Reading the interface between a minibinder and dihydrofolate reductase

The starting design is a helical minibinder of 78 residues, and the predictions find no settled way for it to sit on its target, a bacterial dihydrofolate reductase. All structures and changes in binding described here come from computation, not experiment.

The target sequence is MPKISIIAAVADNYAIGNLNKLPWHLPADLKYFKKLTTGHAVIMGKHTFENLPNGPLPNRKNIVLTSVLSDGICEGYFEANSIEEALELCEKEDEVFIIGGVSIFKQTIDLADKMYITWIHGDFQADAYFPKINFEEWEEISREDHPADEKNPYPYTFSVYQRKKK

The starting binder sequence is GITMEEVFDKARALTKEKQRKGYRLYQKIAKAIENGEDYSDLYEQLMDVLGVDPSVKFSPEEIEDIGDYLDYGLLYAQ

In silico complex, binder last:
Amino acid sequence: MPKISIIAAVADNYAIGNLNKLPWHLPADLKYFKKLTTGHAVIMGKHTFENLPNGPLPNRKNIVLTSVLSDGICEGYFEANSIEEALELCEKEDEVFIIGGVSIFKQTIDLADKMYITWIHGDFQADAYFPKINFEEWEEISREDHPADEKNPYPYTFSVYQRKKK
Amino acid sequence: GITMEEVFDKARALTKEKQRKGYRLYQKIAKAIENGEDYSDLYEQLMDVLGVDPSVKFSPEEIEDIGDYLDYGLLYAQ
Repeated sequence: MPKISIIAAVADNYAIGNLNKLPWHLPADLKYFKKLTTGHAVIMGKHTFENLPNGPLPNRKNIVLTSVLSDGICEGYFEANSIEEALELCEKEDEVFIIGGVSIFKQTIDLADKMYITWIHGDFQADAYFPKINFEEWEEISREDHPADEKNPYPYTFSVYQRKKK
Repeated sequence: GITMEEVFDKARALTKEKQRKGYRLYQKIAKAIENGEDYSDLYEQLMDVLGVDPSVKFSPEEIEDIGDYLDYGLLYAQ
């Protein structure tokens, strides 16, 4: 079975979205996301998939969770009606990334081995929030703090968490 | 001049069809840059899609940031 990793950009107040968009522009996080996920499998909810302007993410095995499977051919992606089915499709993968949205994060946070969280240090209006993290269950194994800069208007931190044994 | 934040705001306002067109133009530009080929016409088309004056010159790194945004900058549907 592959390593199950969550990847998300999360504000300090746990905001992850507003009106189906990121509350911020942070190109450094988009580059980080691309670097980590390229060459791997990605699992996402139907709404997240529908917001992708170009369909499936290139150079990644795309798996879309939906309760209503398509009748036809799914070009460049797979459908699954449960997390368990999605993980079965990843049986030969080394690592699978859970990329959202809220419902998918809630379903998977107790299954995940690692979390790649980019903390965005700012105040954001939001209508979507990342699930509460029980930090008793998670060890921060890496941390890179970055100040705001000309391209990235908020300070941000790349944190990697690994699930504690027991 | 226009800032990258203003460019991302313009990209965010595009229809899904125009975002797809912009991303495909970016992919052709990226390949031309890799090959050391001229991409002036593609650049003008990309700027037109974005609603940005083509006399504004973005670096290859900034063009990549735009491309990444057009690809998955709206990834966070909830």

Each variant is compared with the parent sequence, meaning the best design so far, and only variants that improve on it are carried forward.

What does F8Q, in the binder's first helix, do? The modelled interaction gets weaker. An aromatic ring gives way to a polar amide, but neither design has a reliable placement, so contacts cannot explain the difference.

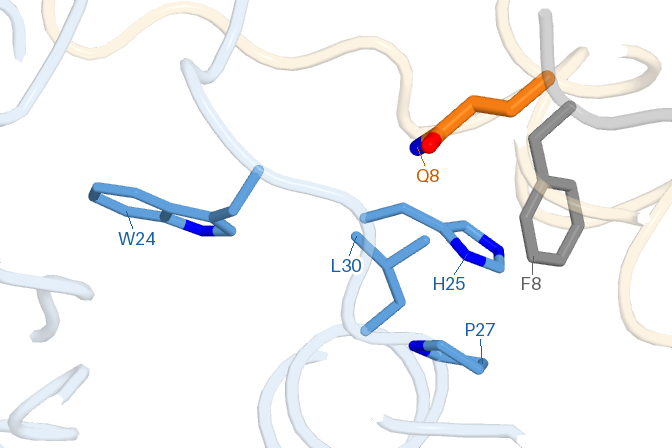
F8Q is shown with target Trp24, His25, Pro27 and Leu30, with the old side chain gray, the new one orange and target residues blue. Each close-up shows one of several predicted models, with close polar atoms joined by dashes; only those that persist from model to model count as bonds in the text.

How does E5L fare in the same helix? It is predicted to bind more tightly and becomes the parent sequence. The binder now takes a definite position, with its Leu5 against target His25 and Pro153. Leucine probably suits these rings better than glutamate, whose charge is costly to remove from water.

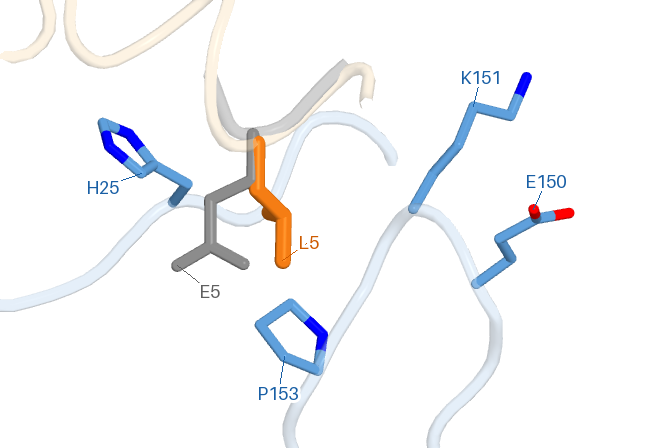
E5L is shown with target His25, Glu150, Lys151 and Pro153.

What happens with G73V in the fourth helix? This variant is a poorer predicted binder. Binder Gly73 has no lasting contact with the target, yet with valine the placement becomes uncertain. A branched side chain may crowd its surroundings or strain the helix, though the contacts do not show this.

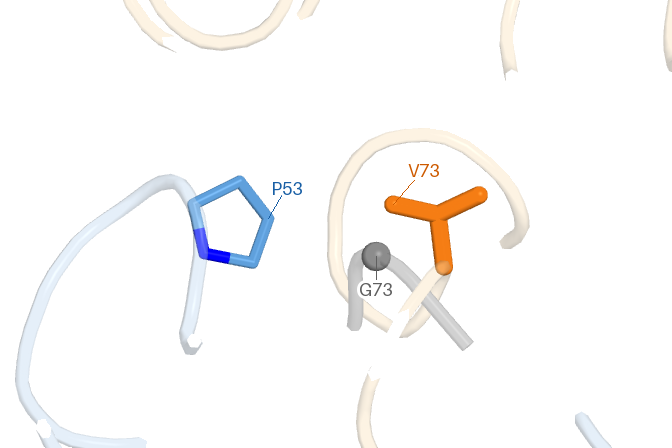
G73V is shown with target Pro53.

What if R12A in the first helix is paired with K16Q in the second? The result is a predicted loss. In the parent sequence, Arg12 hydrogen-bonds to target His25 and the backbone of Leu22 and Trp24, while lying against the like-charged Lys21. Binder Lys16 hydrogen-bonds to the backbone of target Glu50. The variant has no dependable pose, and either mutation or both could be responsible.

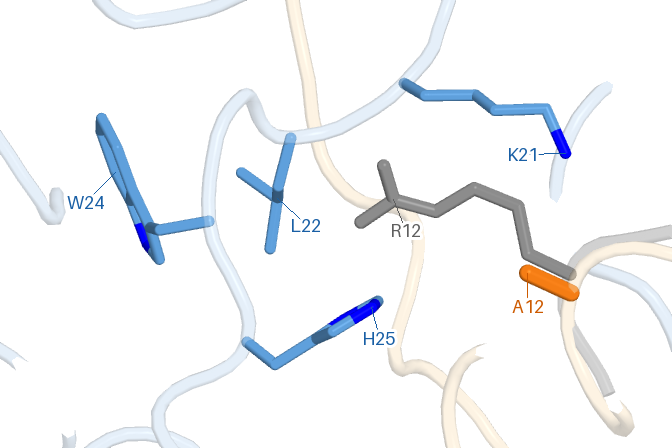
R12A is shown with target Lys21, Leu22, Trp24 and His25.

How does the fourth helix respond to L74Y? Predicted binding stays about the same. Binder Leu74 grazes target Lys21, and the tyrosine only brushes target Asn51. Elsewhere, binder Arg12 shifts its packing from target Lys21 to His25, and binder Tyr76 leaves target Phe33. The larger ring seems to find little to hold.

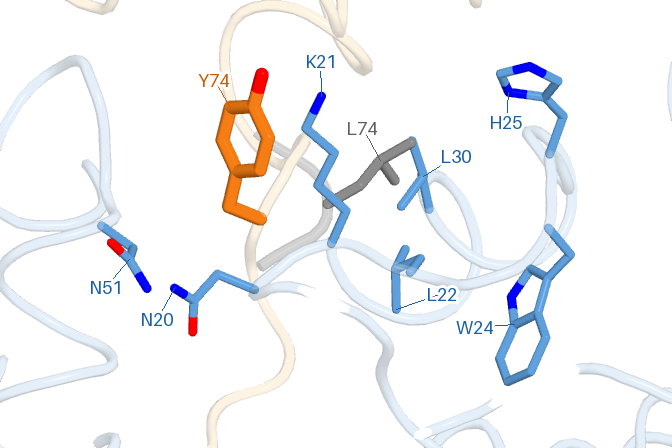
L74Y is shown with target residues including Lys21, Leu22 and Asn51.

What comes of Y23W in the second helix? The modelled interaction is essentially unchanged. Tyrosine and tryptophan both rest against target Asn54, so the extra aromatic surface brings no new partner.

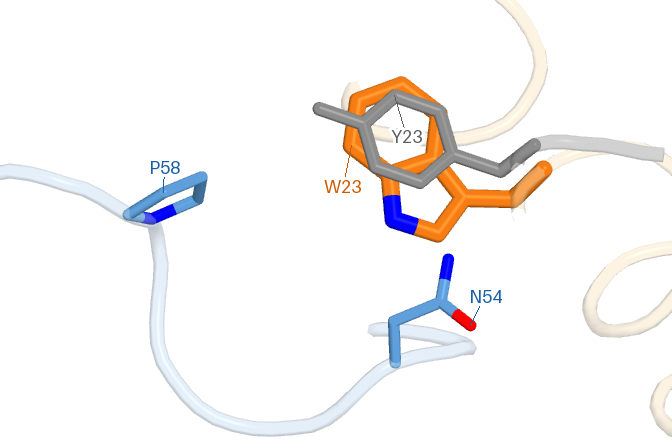
Y23W is shown with target Asn54 and Pro58.

What about F8K in the first helix together with D71V in the fourth? The pair is predicted to bind far more weakly. Binder Phe8 had covered target His25 and Pro27, while binder Asp71 only skimmed target Pro53, Asn54 and Pro58; now the binder has no clear position. Since F8Q was also a predicted loss, removing the ring is a plausible cause, but the valine's share cannot be separated.

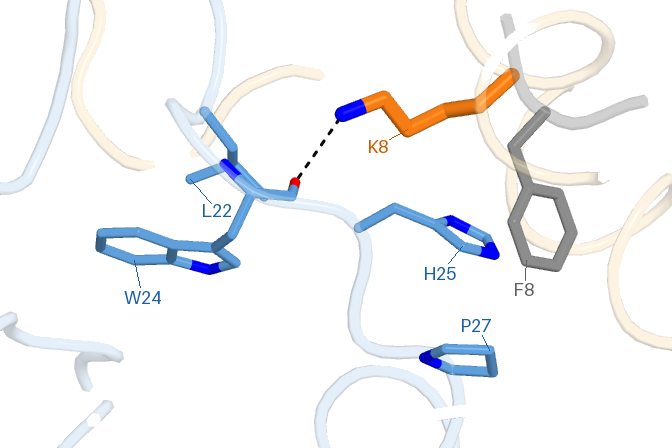
F8K is shown with target Leu22, Trp24, His25 and Pro27.

What follows when D68N removes a charge from the fourth helix? The modelled interaction gets stronger, and the mutation is kept. Binder Asp68 formed salt bridges with target Lys31 and Lys34; asparagine gives these up but still lies against target Leu30. Binder Arg20 also gains packing on target Asn54, while binder Tyr72 loses it on target Lys34. Perhaps a neutral amide is easier to bury beside leucine, and exposed salt bridges often contribute little.

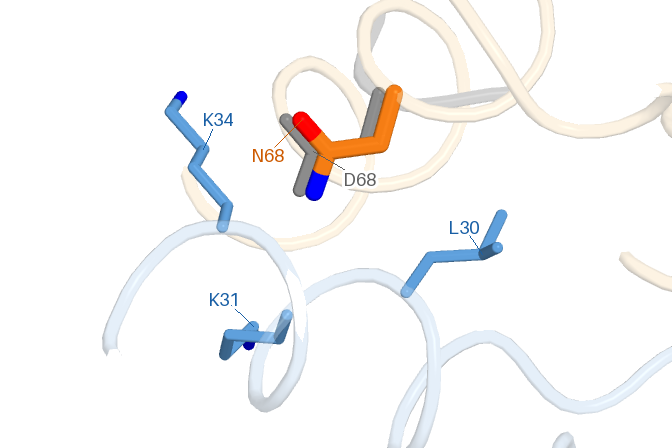
D68N is shown with target Leu30, Lys31 and Lys34.

What is the effect of Y26F, which deletes a hydroxyl in the second helix? It is expected to hurt. Binder Tyr26 had a glancing contact with target Lys34, and phenylalanine has no consistent partner. Binder Tyr69 also loses its hydrogen bond to the backbone of target Leu26 and its packing on Pro27, which suggests an indirect effect on how the binder sits.

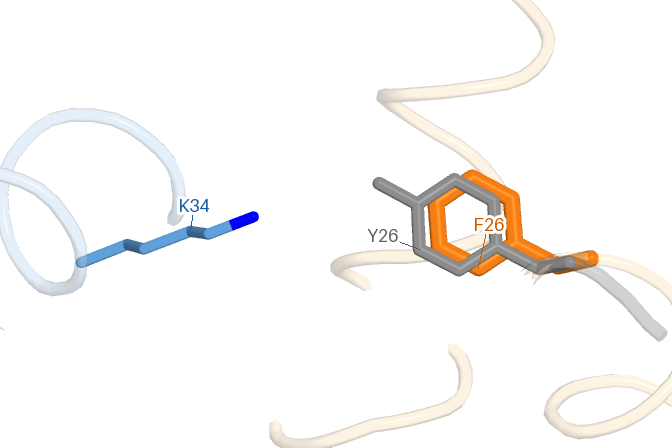
Y26F is shown with target Lys34.

How does Y23A compare, back at position 23 of that helix? The prediction hardly moves. Alanine only just reaches target Asn54, where tyrosine packed. Binder Arg20 gains contact with target Pro53, and binder Tyr72 trades a hydrogen bond to the backbone of target Leu30 for one to Arg60, while hydrogen bonds to target His25 and Asn54 are lost. With large and small side chains faring alike, this position appears tolerant.

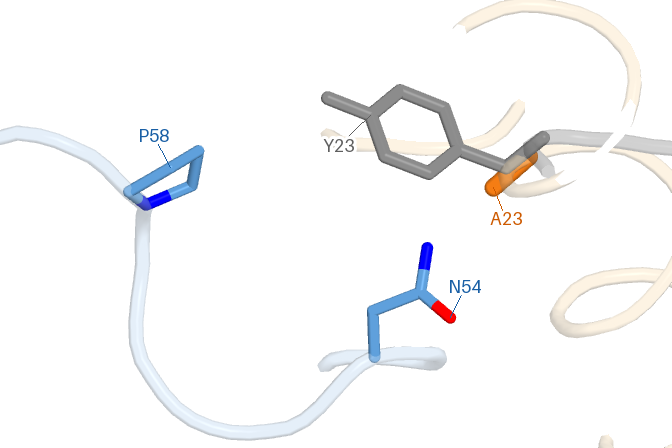
Y23A is shown with target Asn54 and Pro58.

What does A77M do in the binder's terminal loop? It is neither a predicted gain nor a loss. Binder Ala77 sits against target Asn20, whereas methionine reaches target Ile16 and Phe105. The new hydrophobic contact may be offset by the cost of ordering a flexible side chain on a loop.

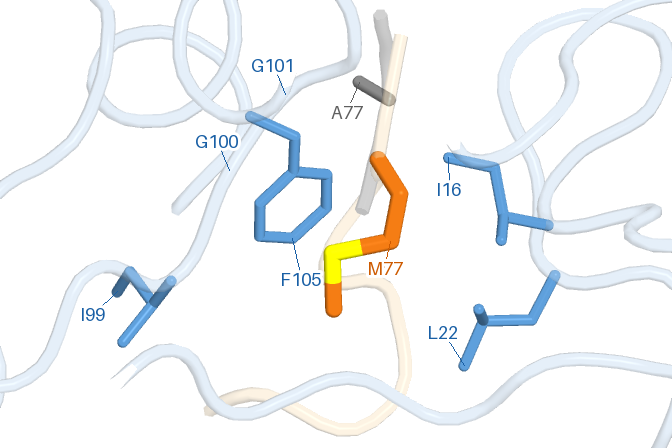
A77M is shown with target residues including Ile16, Leu22 and Phe105, with the old binder laid onto the new pose.

What happens when E62D shortens an acidic side chain in the fourth helix? The predicted gain is large, and this variant becomes the parent sequence. Binder Glu62 scarcely met target Lys151, but Asp62 forms a salt bridge with it, while binder Glu61 loses its own bridge to that lysine. The charge is the same, so the likely explanation is geometry: a shorter, less flexible side chain holds the carboxylate where the lysine can meet it.

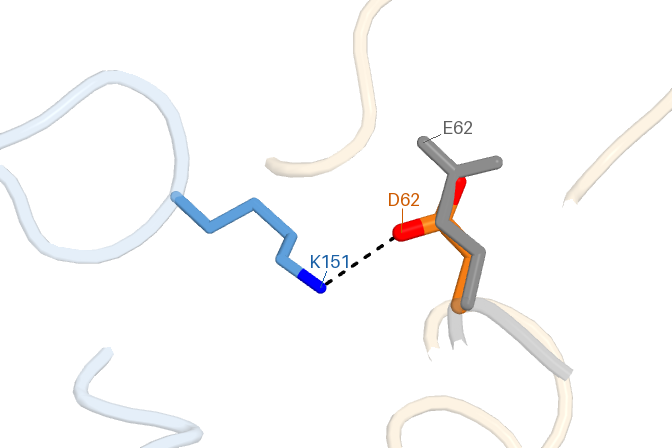
E62D is shown with target Lys151.

How does Y69S fare further along that helix? It is predicted to bind more weakly. Binder Tyr69 packs against target His25, Pro27 and Leu30, and hydrogen-bonds to His25 and the backbone of Leu26. Serine seems too short for either job and merely grazes His25 and Leu30. Binder Leu5, Asp9 and Arg12 lose contacts too, and new ones from binder Phe8 to target Lys151 and binder Asp71 to target Asn54 apparently do not compensate.

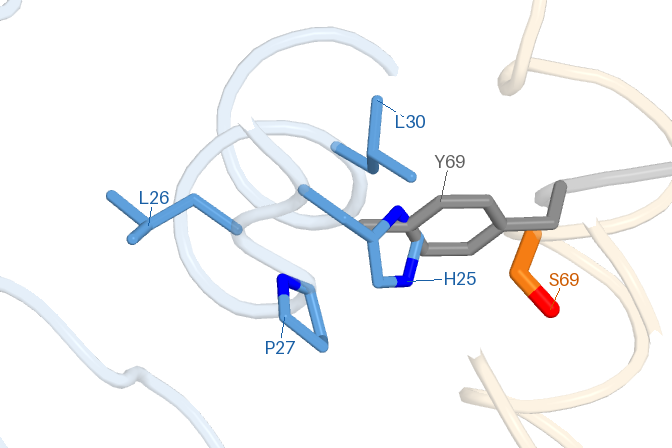
Y69S is shown with target His25, Leu26, Pro27 and Leu30.

What if R12L in the first helix is combined with D71L in the fourth? This is a better predicted binder, and both mutations are carried forward. Binder Leu12 gives up arginine's hydrogen bonds to target Leu22, Trp24 and His25, keeping only a light touch on His25. Binder Leu71 settles against target Asn54 and Pro58, in a largely nonpolar patch that aspartate only skirted. Hydrogen bonds from binder Asn68 to target Lys34 and from the binder's Leu70 backbone to target Asn54 also disappear. Better packing at position 71, or less positive charge near target Lys21, could outweigh these losses, but neither mutation is tested alone.

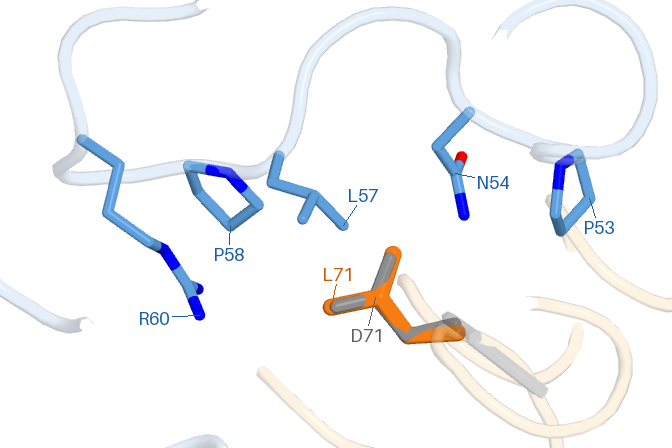
D71L is shown with target Pro53, Asn54, Leu57, Pro58 and Arg60.

What does E61D bring to the fourth helix? Predicted binding remains about level. Binder Glu61 pairs with target Lys31, and aspartate pairs with both Lys31 and Lys151. The extra bridge may add little because binder Asp62 already engages that second lysine.

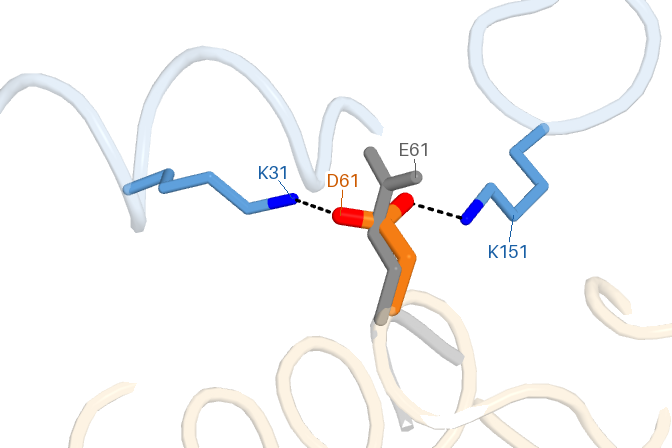
E61D is shown with target Lys31 and Lys151.

What comes of R24K in the second helix? It makes no appreciable difference to the modelled interaction. The positive charge is conserved, and neither side chain stays in contact with the target.

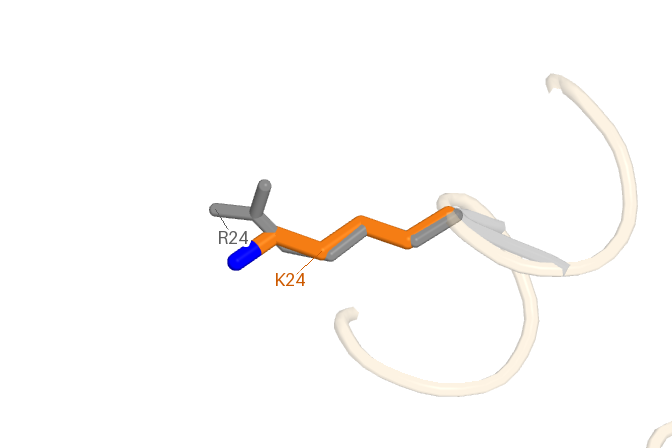
R24K is shown with no target residue close enough to be drawn.

The best design overall carries E5L, R12L, E62D, D68N and D71L. It is a far better predicted binder than the starting design and has a well-defined modelled interface.

Its sequence is GITMLEVFDKALALTKEKQRKGYRLYQKIAKAIENGEDYSDLYEQLMDVLGVDPSVKFSPEDIEDIGNYLLYGLLYAQ

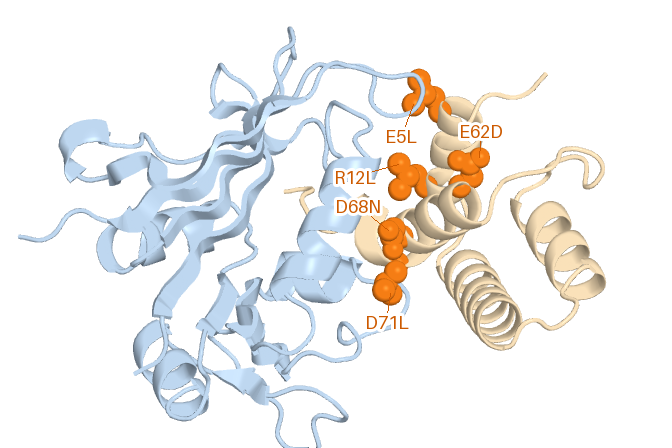
The whole final complex is shown with the target pale blue, the binder pale orange and the side chains that differ from the start as orange spheres.

The predictions favor a binder that covers target His25, Pro27 and Leu30 with hydrophobic and aromatic side chains: leucine at binder position 5, phenylalanine at 8, and a tyrosine at 69 that both packs and hydrogen-bonds. Neutral asparagine is preferred to aspartate at 68, and leucines at 12 and 71 are favored as a pair. Acidic binder residues at 61, 62, 64 and 65 meet target Lys31, Lys34 and Lys151, with the shorter aspartate strongly preferred at 62. In the final model, binder Lys16, Gln19 and Arg20 also line the target from Glu50 to Asn54, and binder Tyr72 lies among target Leu30, Phe33, Lys34, Leu57 and Arg60, although no variant isolates their contributions.

The predictions argue against polar or charged replacements for binder Phe8, shrinking Tyr69, removing the hydroxyl of Tyr26, or putting valine in place of Gly73. The substitutions tried at binder positions 23, 24, 61, 74 and 77 are expected to matter little, so added bulk or an extra salt bridge does not by itself make a better predicted binder.